Design review of a minibinder against Alistipes methylated-DNA--protein-cysteine methyltransferase

The target was methylated-DNA--protein-cysteine methyltransferase, a DNA repair protein from Alistipes, possibly represented here by a single domain.

Target sequence: MIRTLQLETPAGPVTVTASDDAVTGLRFGTESPEGAQPCREEEAGPLLRETARQLREYFAGERRTFTLPLAPHGSEFQKKVWAALRTIPYGETRTYRQIAEQIGHNLAFRAVGMANNRNPIGILIPCHRVIGYDGKMTGYAAGIGIKEQLLALETRR

Starting minibinder, 63 residues: MSFIEKFPKDIQLVIKRMSEKDYEKFKKFIDENIDPDDTDKDKYYEAAVDFLDQNDLMDLFPQ

Predicted structure:
Amino acid sequence: MIRTLQLETPAGPVTVTASDDAVTGLRFGTESPEGAQPCREEEAGPLLRETARQLREYFAGERRTFTLPLAPHGSEFQKKVWAALRTIPYGETRTYRQIAEQIGHNLAFRAVGMANNRNPIGILIPCHRVIGYDGKMTGYAAGIGIKEQLLALETRR
Amino acid sequence: MSFIEKFPKDIQLVIKRMSEKDYEKFKKFIDENIDPDDTDKDKYYEAAVDFLDQNDLMDLFPQ
Repeated sequence: MIRTLQLETPAGPVTVTASDDAVTGLRFGTESPEGAQPCREEEAGPLLRETARQLREYFAGERRTFTLPLAPHGSEFQKKVWAALRTIPYGETRTYRQIAEQIGHNLAFRAVGMANNRNPIGILIPCHRVIGYDGKMTGYAAGIGIKEQLLALETRR
Repeated sequence: MSFIEKFPKDIQLVIKRMSEKDYEKFKKFIDENIDPDDTDKDKYYEAAVDFLDQNDLMDLFPQ
């Protein structure tokens, strides 16, 4: 059964999508994927409740790493990119070129940006930690303002 | 302007590495998704990457 849980965060509402076994989506906003069953937190299974707890800790500045099972849907290339994103430590950033080099596709850095923007599980797969050279890259699905808030959170003392 | 010249240079290199079979599929995909009068190289880049990704051809980008 695929369920969604909506959470309020300091950066706005988020909708988390999960099966019983893994988180498959996290998007800013309130829209549920077609076929997913919305639920309240008290009715959510243990995975969605744990996801909510970890997200609240993250936004409180109390959590730097997540220990949630993730199952993003995507192509083999997209999964390579998203796996590389998960190697970026909290509070650090990488450029699109650095990610492209890490996955062995040095000349495909724009395609890395496209995959980054198509990340289905925001925050938990830290696409907000990838930046462009001059800030013109619009590689965050929820918009640059939210990306800036997440980066500011991670660099606060 | 030739079909290949509509694309950014890095995509032009990728197109040259396609088999004839993949090229024919690629051209059909582009013709179905982009107006032939469109000159926006960003649209051509994104469509090319979508095709390559959908067909497991991302390794055509040089290493």

The target site combined helical residues Glu76, Phe77, Gln78, Lys80, Phe109, Arg110, Ala111, Met114 and Arg118 with loop residues Ser75, His105, Leu107 and Ala108. The starting binder met the target through helix 3 and the loop after it. All structures and binding changes were computed from modelled interfaces, not measured. Each round made substitutions in the binder and was compared with the baseline, the best design up to then.

1. With p.Glu46Arg + p.Asp50Ser, predicted binding was far weaker. In helix 3, Glu46 had rested against target Met114 and Asp50 had formed a salt bridge with target Arg118. The variant could not be placed reliably. Removing two acids and adding a positive charge near that arginine may have been costly, but neither substitution was tested alone.

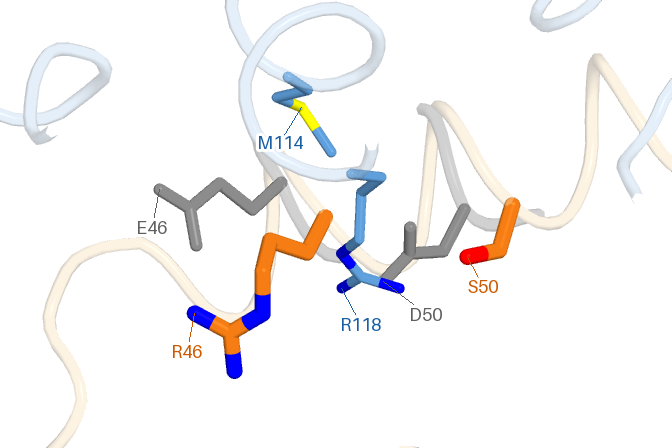
Binder p.Glu46Arg + p.Asp50Ser near target Met114 and Arg118, with old side chains gray, new ones orange and target residues blue. Here and below, any dashes link polar atoms that lie close in one sampled model; some don't hold up in repeat predictions, and the text doesn't count them.

2. The combination p.Ile34Val + p.Asp42Lys + p.Asp53Tyr gave higher predicted affinity and became the baseline. In helix 3, position 53 traded a hydrogen bond to target Ser75 for packing against Glu76, Phe77, Lys80 and His105, a surface plausibly suited to a broad ring. Position 42 exchanged its salt bridge with target Arg110 for contact with Met114, while loop residue 34 made no lasting contact. The binder also shifted: Asp10 paired with target Arg110, and Glu46 replaced Asp50 as the partner of target Arg118. No single substitution could be credited.

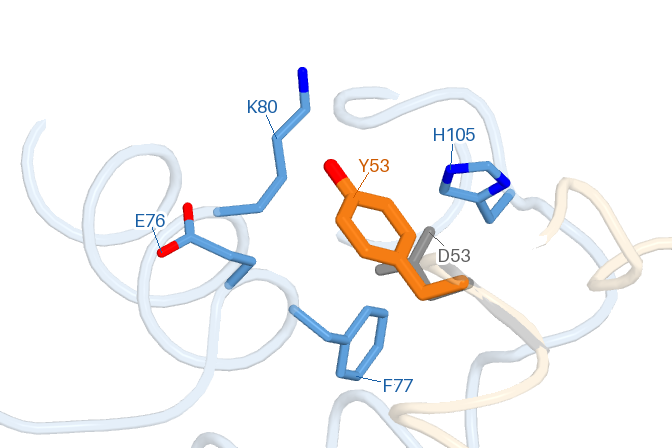
Binder p.Asp53Tyr among target Glu76, Phe77, Lys80 and His105, with the old binder laid onto the new pose.

3. The predicted effect of p.Tyr45Val + p.Tyr53Ala + p.Met58Thr was strongly negative. Tyr45 in helix 3 had contacted target Arg110, Ala111 and Met114, while Tyr53 and loop residue Met58 shared target Phe77 and His105. No convincing complex emerged, probably because the smaller side chains together covered too little surface.

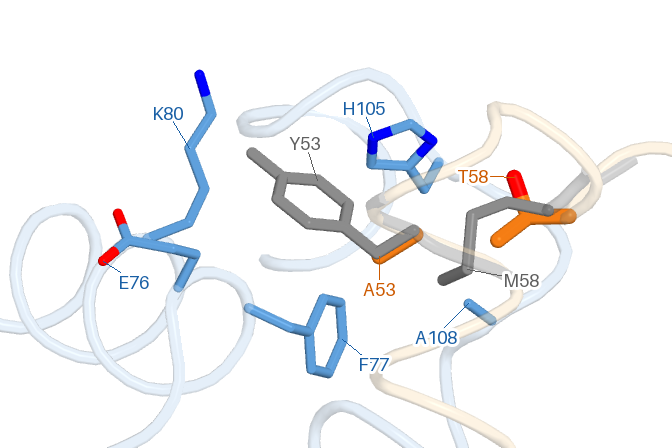
Binder p.Tyr53Ala + p.Met58Thr, overlaid on the earlier pose beside target Glu76, Phe77, Lys80 and His105.

4. On its own, p.Asp10Leu made predicted affinity much lower. It removed the salt bridge from helix 1 to target Arg110 and left the binder's placement uncertain. This particular baseline may have depended on that polar contact, which leucine's side chain could not supply.

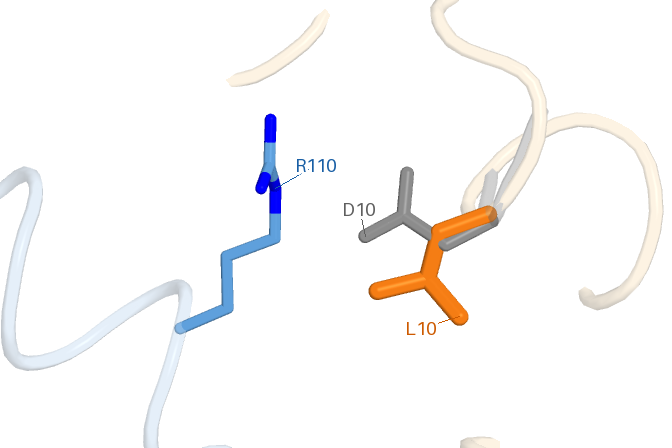
Binder p.Asp10Leu, overlaid on the earlier pose beside target Arg110.

5. The variant p.Asp50Asn + p.Asp59Glu + p.Phe61Asn was predicted to bind far more weakly. Asp50 had hydrogen-bonded to target Ser75, loop residue Phe61 had covered target Leu107 and Ala108, and Asp59 had no stable partner. A polar amide likely suited that nonpolar patch poorly, though no dependable structure showed which substitution mattered.

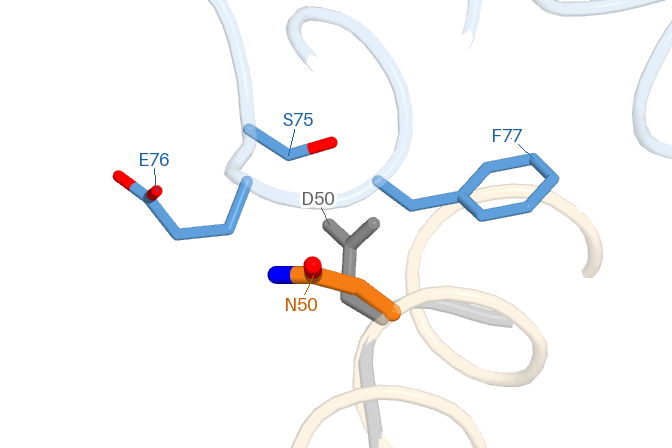
Binder p.Asp50Asn, overlaid on the earlier pose near target Ser75, Glu76 and Phe77.

6. Together, p.Lys42Arg + p.Glu46Tyr + p.Phe61Asn were computed to be highly unfavorable. They altered a side chain touching target Met114, removed the acid paired with target Arg118 and again took away the Phe61 ring. The new contacts were unresolved, and either of the last two losses could have contributed.

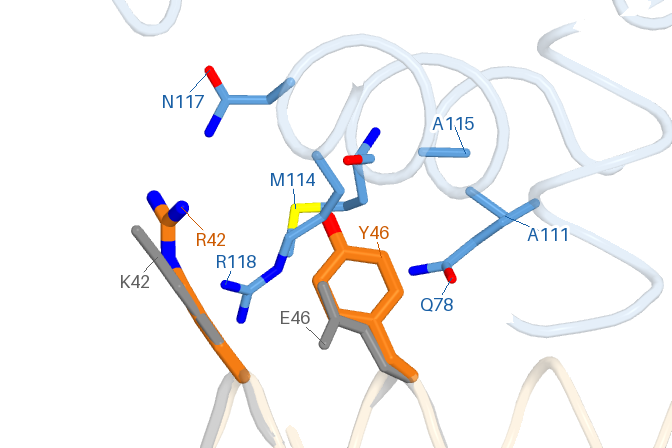
Binder p.Lys42Arg + p.Glu46Tyr, overlaid on the earlier pose near target residues including Met114 and Arg118.

7. Predicted binding was much weaker after p.Tyr45Ser + p.Val49Leu. Tyr45 had both packed against the target and hydrogen-bonded to its Ala111 backbone, while Val49, a helical turn away, lay against target Phe77 and Ala111. The model found no trustworthy arrangement. Serine may have left a gap, or leucine may have crowded its neighbors.

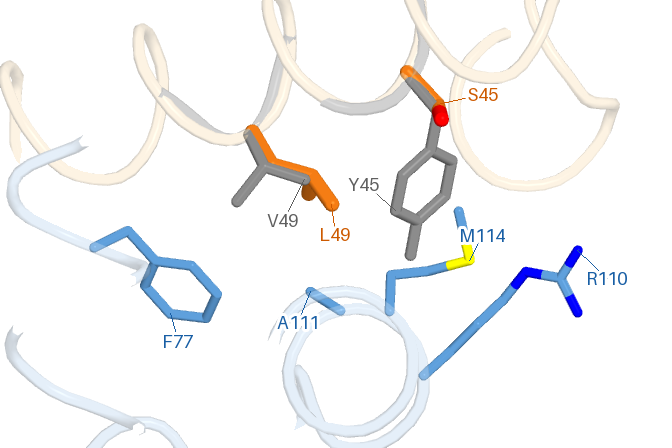
Binder p.Tyr45Ser + p.Val49Leu, overlaid on the earlier pose with target Phe77, Arg110, Ala111 and Met114.

8. With p.Tyr45Phe, the design was predicted to bind more tightly, and it became the baseline. The ring kept its packing against target Arg110, Ala111 and Met114 but lost the hydrogen bond to the Ala111 backbone. That bond perhaps had not repaid the cost of taking a hydroxyl out of water.

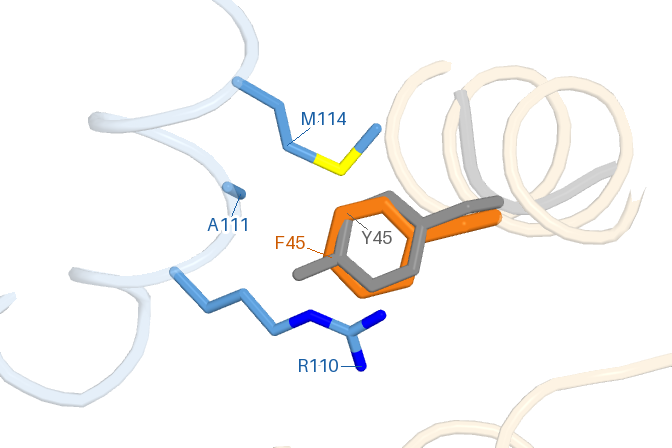
Binder p.Tyr45Phe beside target Arg110, Ala111 and Met114.

9. For p.Phe45Ser + p.Tyr53Trp + p.Phe61Met, predicted affinity was far lower. Aromatic contacts around target Met114, Phe77 and Leu107 were all altered at once, and no clear binding mode remained. Losing two rings may have been enough, so this round said little about tryptophan itself.

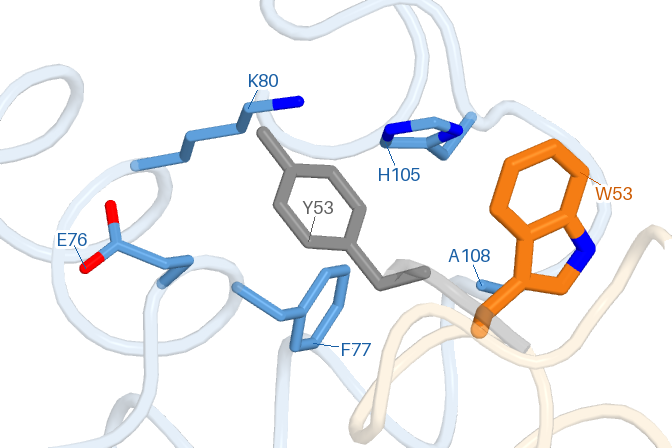
Binder p.Tyr53Trp with target Glu76, Phe77, Lys80, His105 and Ala108.

10. The pair p.Asp10Leu + p.Gln63Pro had a positive predicted effect and was carried forward. Leu10 lay against target Arg110 in place of the salt bridge. The binder's last residue left target Leu107, and the backbones of Pro62 and Pro63 hydrogen-bonded to target Arg110. Binder Lys42 and Glu46 lost contact with target Met114. The tail may have supplied the polar partner missing in round 4, although this baseline also differed by carrying Phe45.

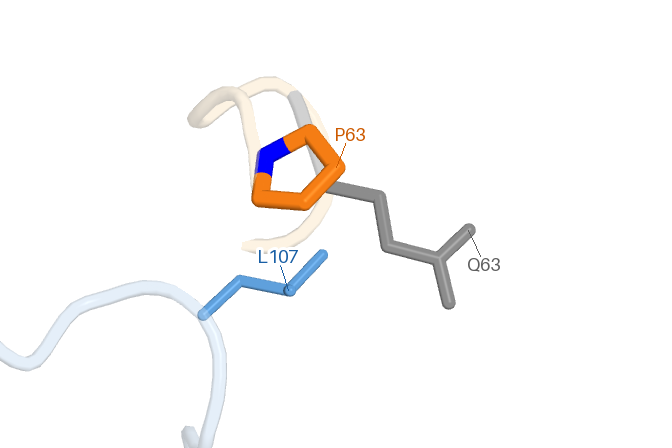
Binder p.Gln63Pro near target Leu107.

11. Alone, p.Glu46Tyr was computed to be very unfavorable. The salt bridge to target Arg118 was no longer possible, and the binder's position became doubtful. This suggested that a bulky neutral ring could not stand in for the acid.

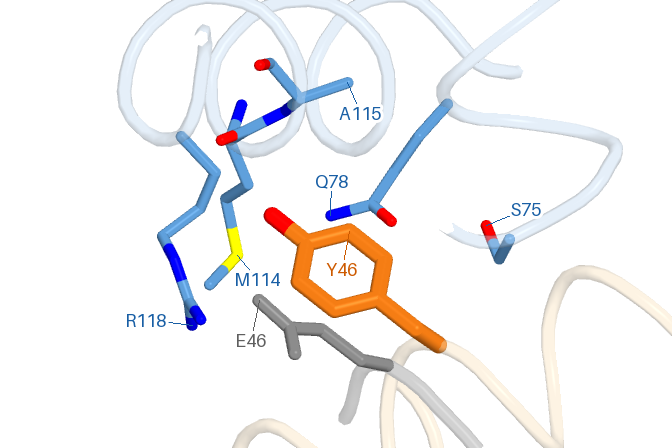
Binder p.Glu46Tyr with target Ser75, Gln78, Met114, Ala115 and Arg118.

12. After p.Glu20Pro + p.Glu46Asp + p.Asn55Lys, predicted binding was stronger, and all three entered the baseline. The shorter Asp46 preserved the salt bridge with target Arg118 and also packed against it. Positions 20 in helix 2 and 55 in helix 3 had no persistent target contact before or after. The acid may have fitted better, but effects of the other two on the binder's fold could not be excluded.

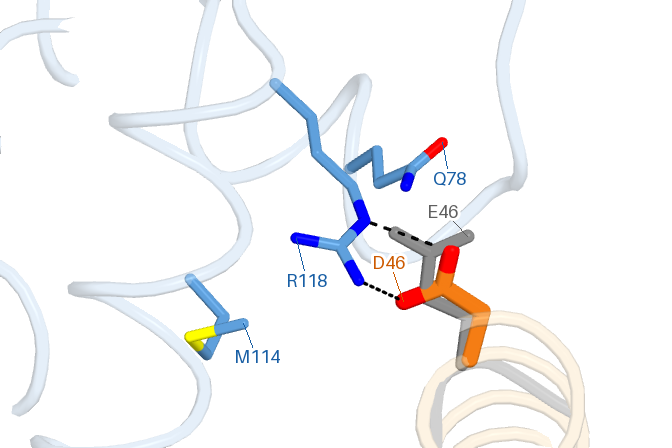
Binder p.Glu46Asp near target Gln78, Met114 and Arg118.

13. The p.Phe61Met variant was predicted to bind much more weakly. Phenylalanine had spanned target Leu107, Ala108 and Ala111, whereas methionine only grazed Ala111. Being hydrophobic was apparently insufficient here without the ring's flat, rigid shape.

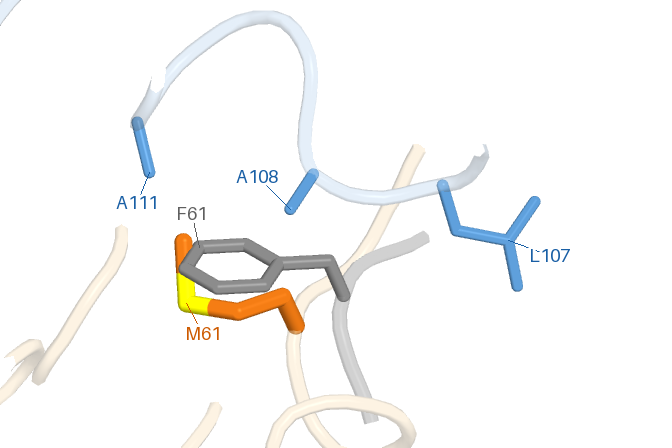
Binder p.Phe61Met beside target Leu107, Ala108 and Ala111.

14. Introducing p.Leu10Asp + p.Lys21Glu + p.Tyr53Asp had a large negative predicted effect. Leu10 had touched target Arg110, Tyr53 had covered the patch around target Phe77, and Lys21 in helix 2 had no regular partner. The modelled complex was unreliable. Since earlier baselines had accommodated aspartate at both 10 and 53, the result may have reflected lost packing more than intolerance of charge.

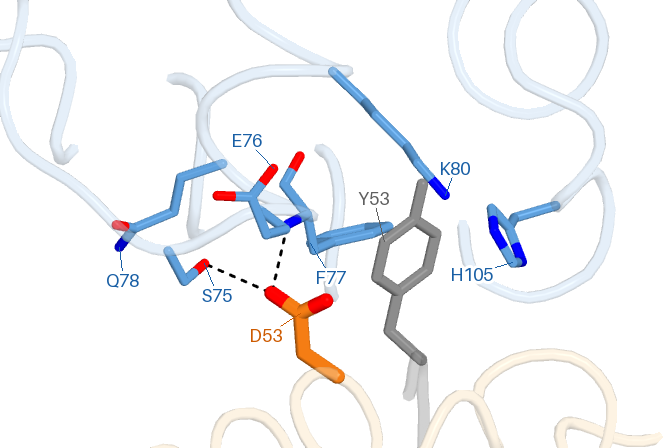
Binder p.Tyr53Asp among target residues including Glu76, Phe77, Lys80 and His105.

15. With p.Lys28Ala + p.Asp31Glu + p.Gln54Ser, predicted affinity was essentially unchanged, and the baseline stayed. None of these positions in helices 2 and 3 engaged the target consistently, before or after. Binder Asp46 lost its packing against target Arg118, suggesting that this contact mattered less than their salt bridge.

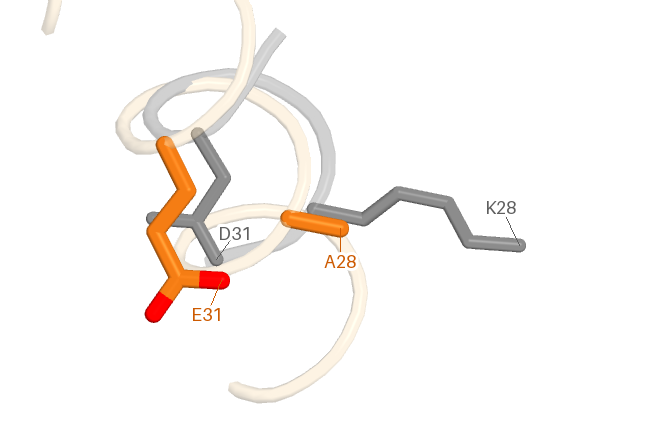
Binder p.Lys28Ala + p.Asp31Glu, with no target residue near enough to draw.

16. The substitution p.Pro62Trp left predicted binding far weaker. This loop position lost its backbone hydrogen bond to target Arg110, while Trp62 and Asp59 settled against target Leu107. Proline's restricted backbone may have held the tail toward the arginine, a role the added packing did not replace.

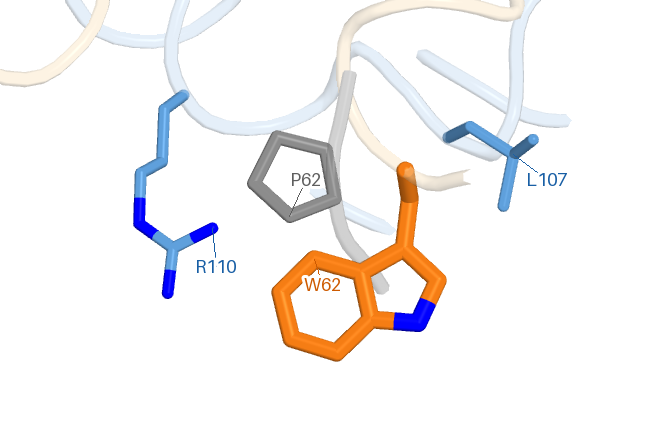
Binder p.Pro62Trp near target Leu107 and Arg110.

The best design was the baseline set in round 12, with a confidently modelled interface and far higher predicted affinity than the start. It carried p.Asp10Leu + p.Glu20Pro + p.Ile34Val + p.Asp42Lys + p.Tyr45Phe + p.Glu46Asp + p.Asp53Tyr + p.Asn55Lys + p.Gln63Pro.

Final sequence: MSFIEKFPKLIQLVIKRMSPKDYEKFKKFIDENVDPDDTDKKKYFDAAVDFLYQKDLMDLFPP

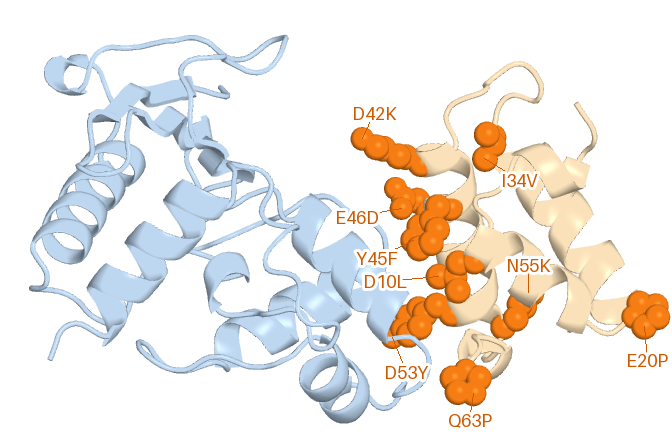
The whole final complex, with the target pale blue, the binder pale orange and side chains that differ from the start as orange spheres.

The predictions favored a binder with three aromatic contacts: Phe45 on target Ala111 and Met114; Tyr53 on target Glu76, Phe77, Lys80 and His105; and Phe61 on target Leu107, Ala108 and Ala111. Single substitutions supported phenylalanine over tyrosine at 45 and over methionine at 61, while the case for Tyr53 rested on combined changes. Binder Val49 and Met58 added nonpolar packing around target Phe77.

They also favored a polar partner for each of the site's arginines: an acid at binder position 46 for target Arg118, and the Pro62 and Pro63 backbones for target Arg110, with Leu10 alongside. They argued against tyrosine at 46, tryptophan at 62, combinations that replaced the rings with small or polar side chains, and removing Asp10 without giving target Arg110 another polar partner.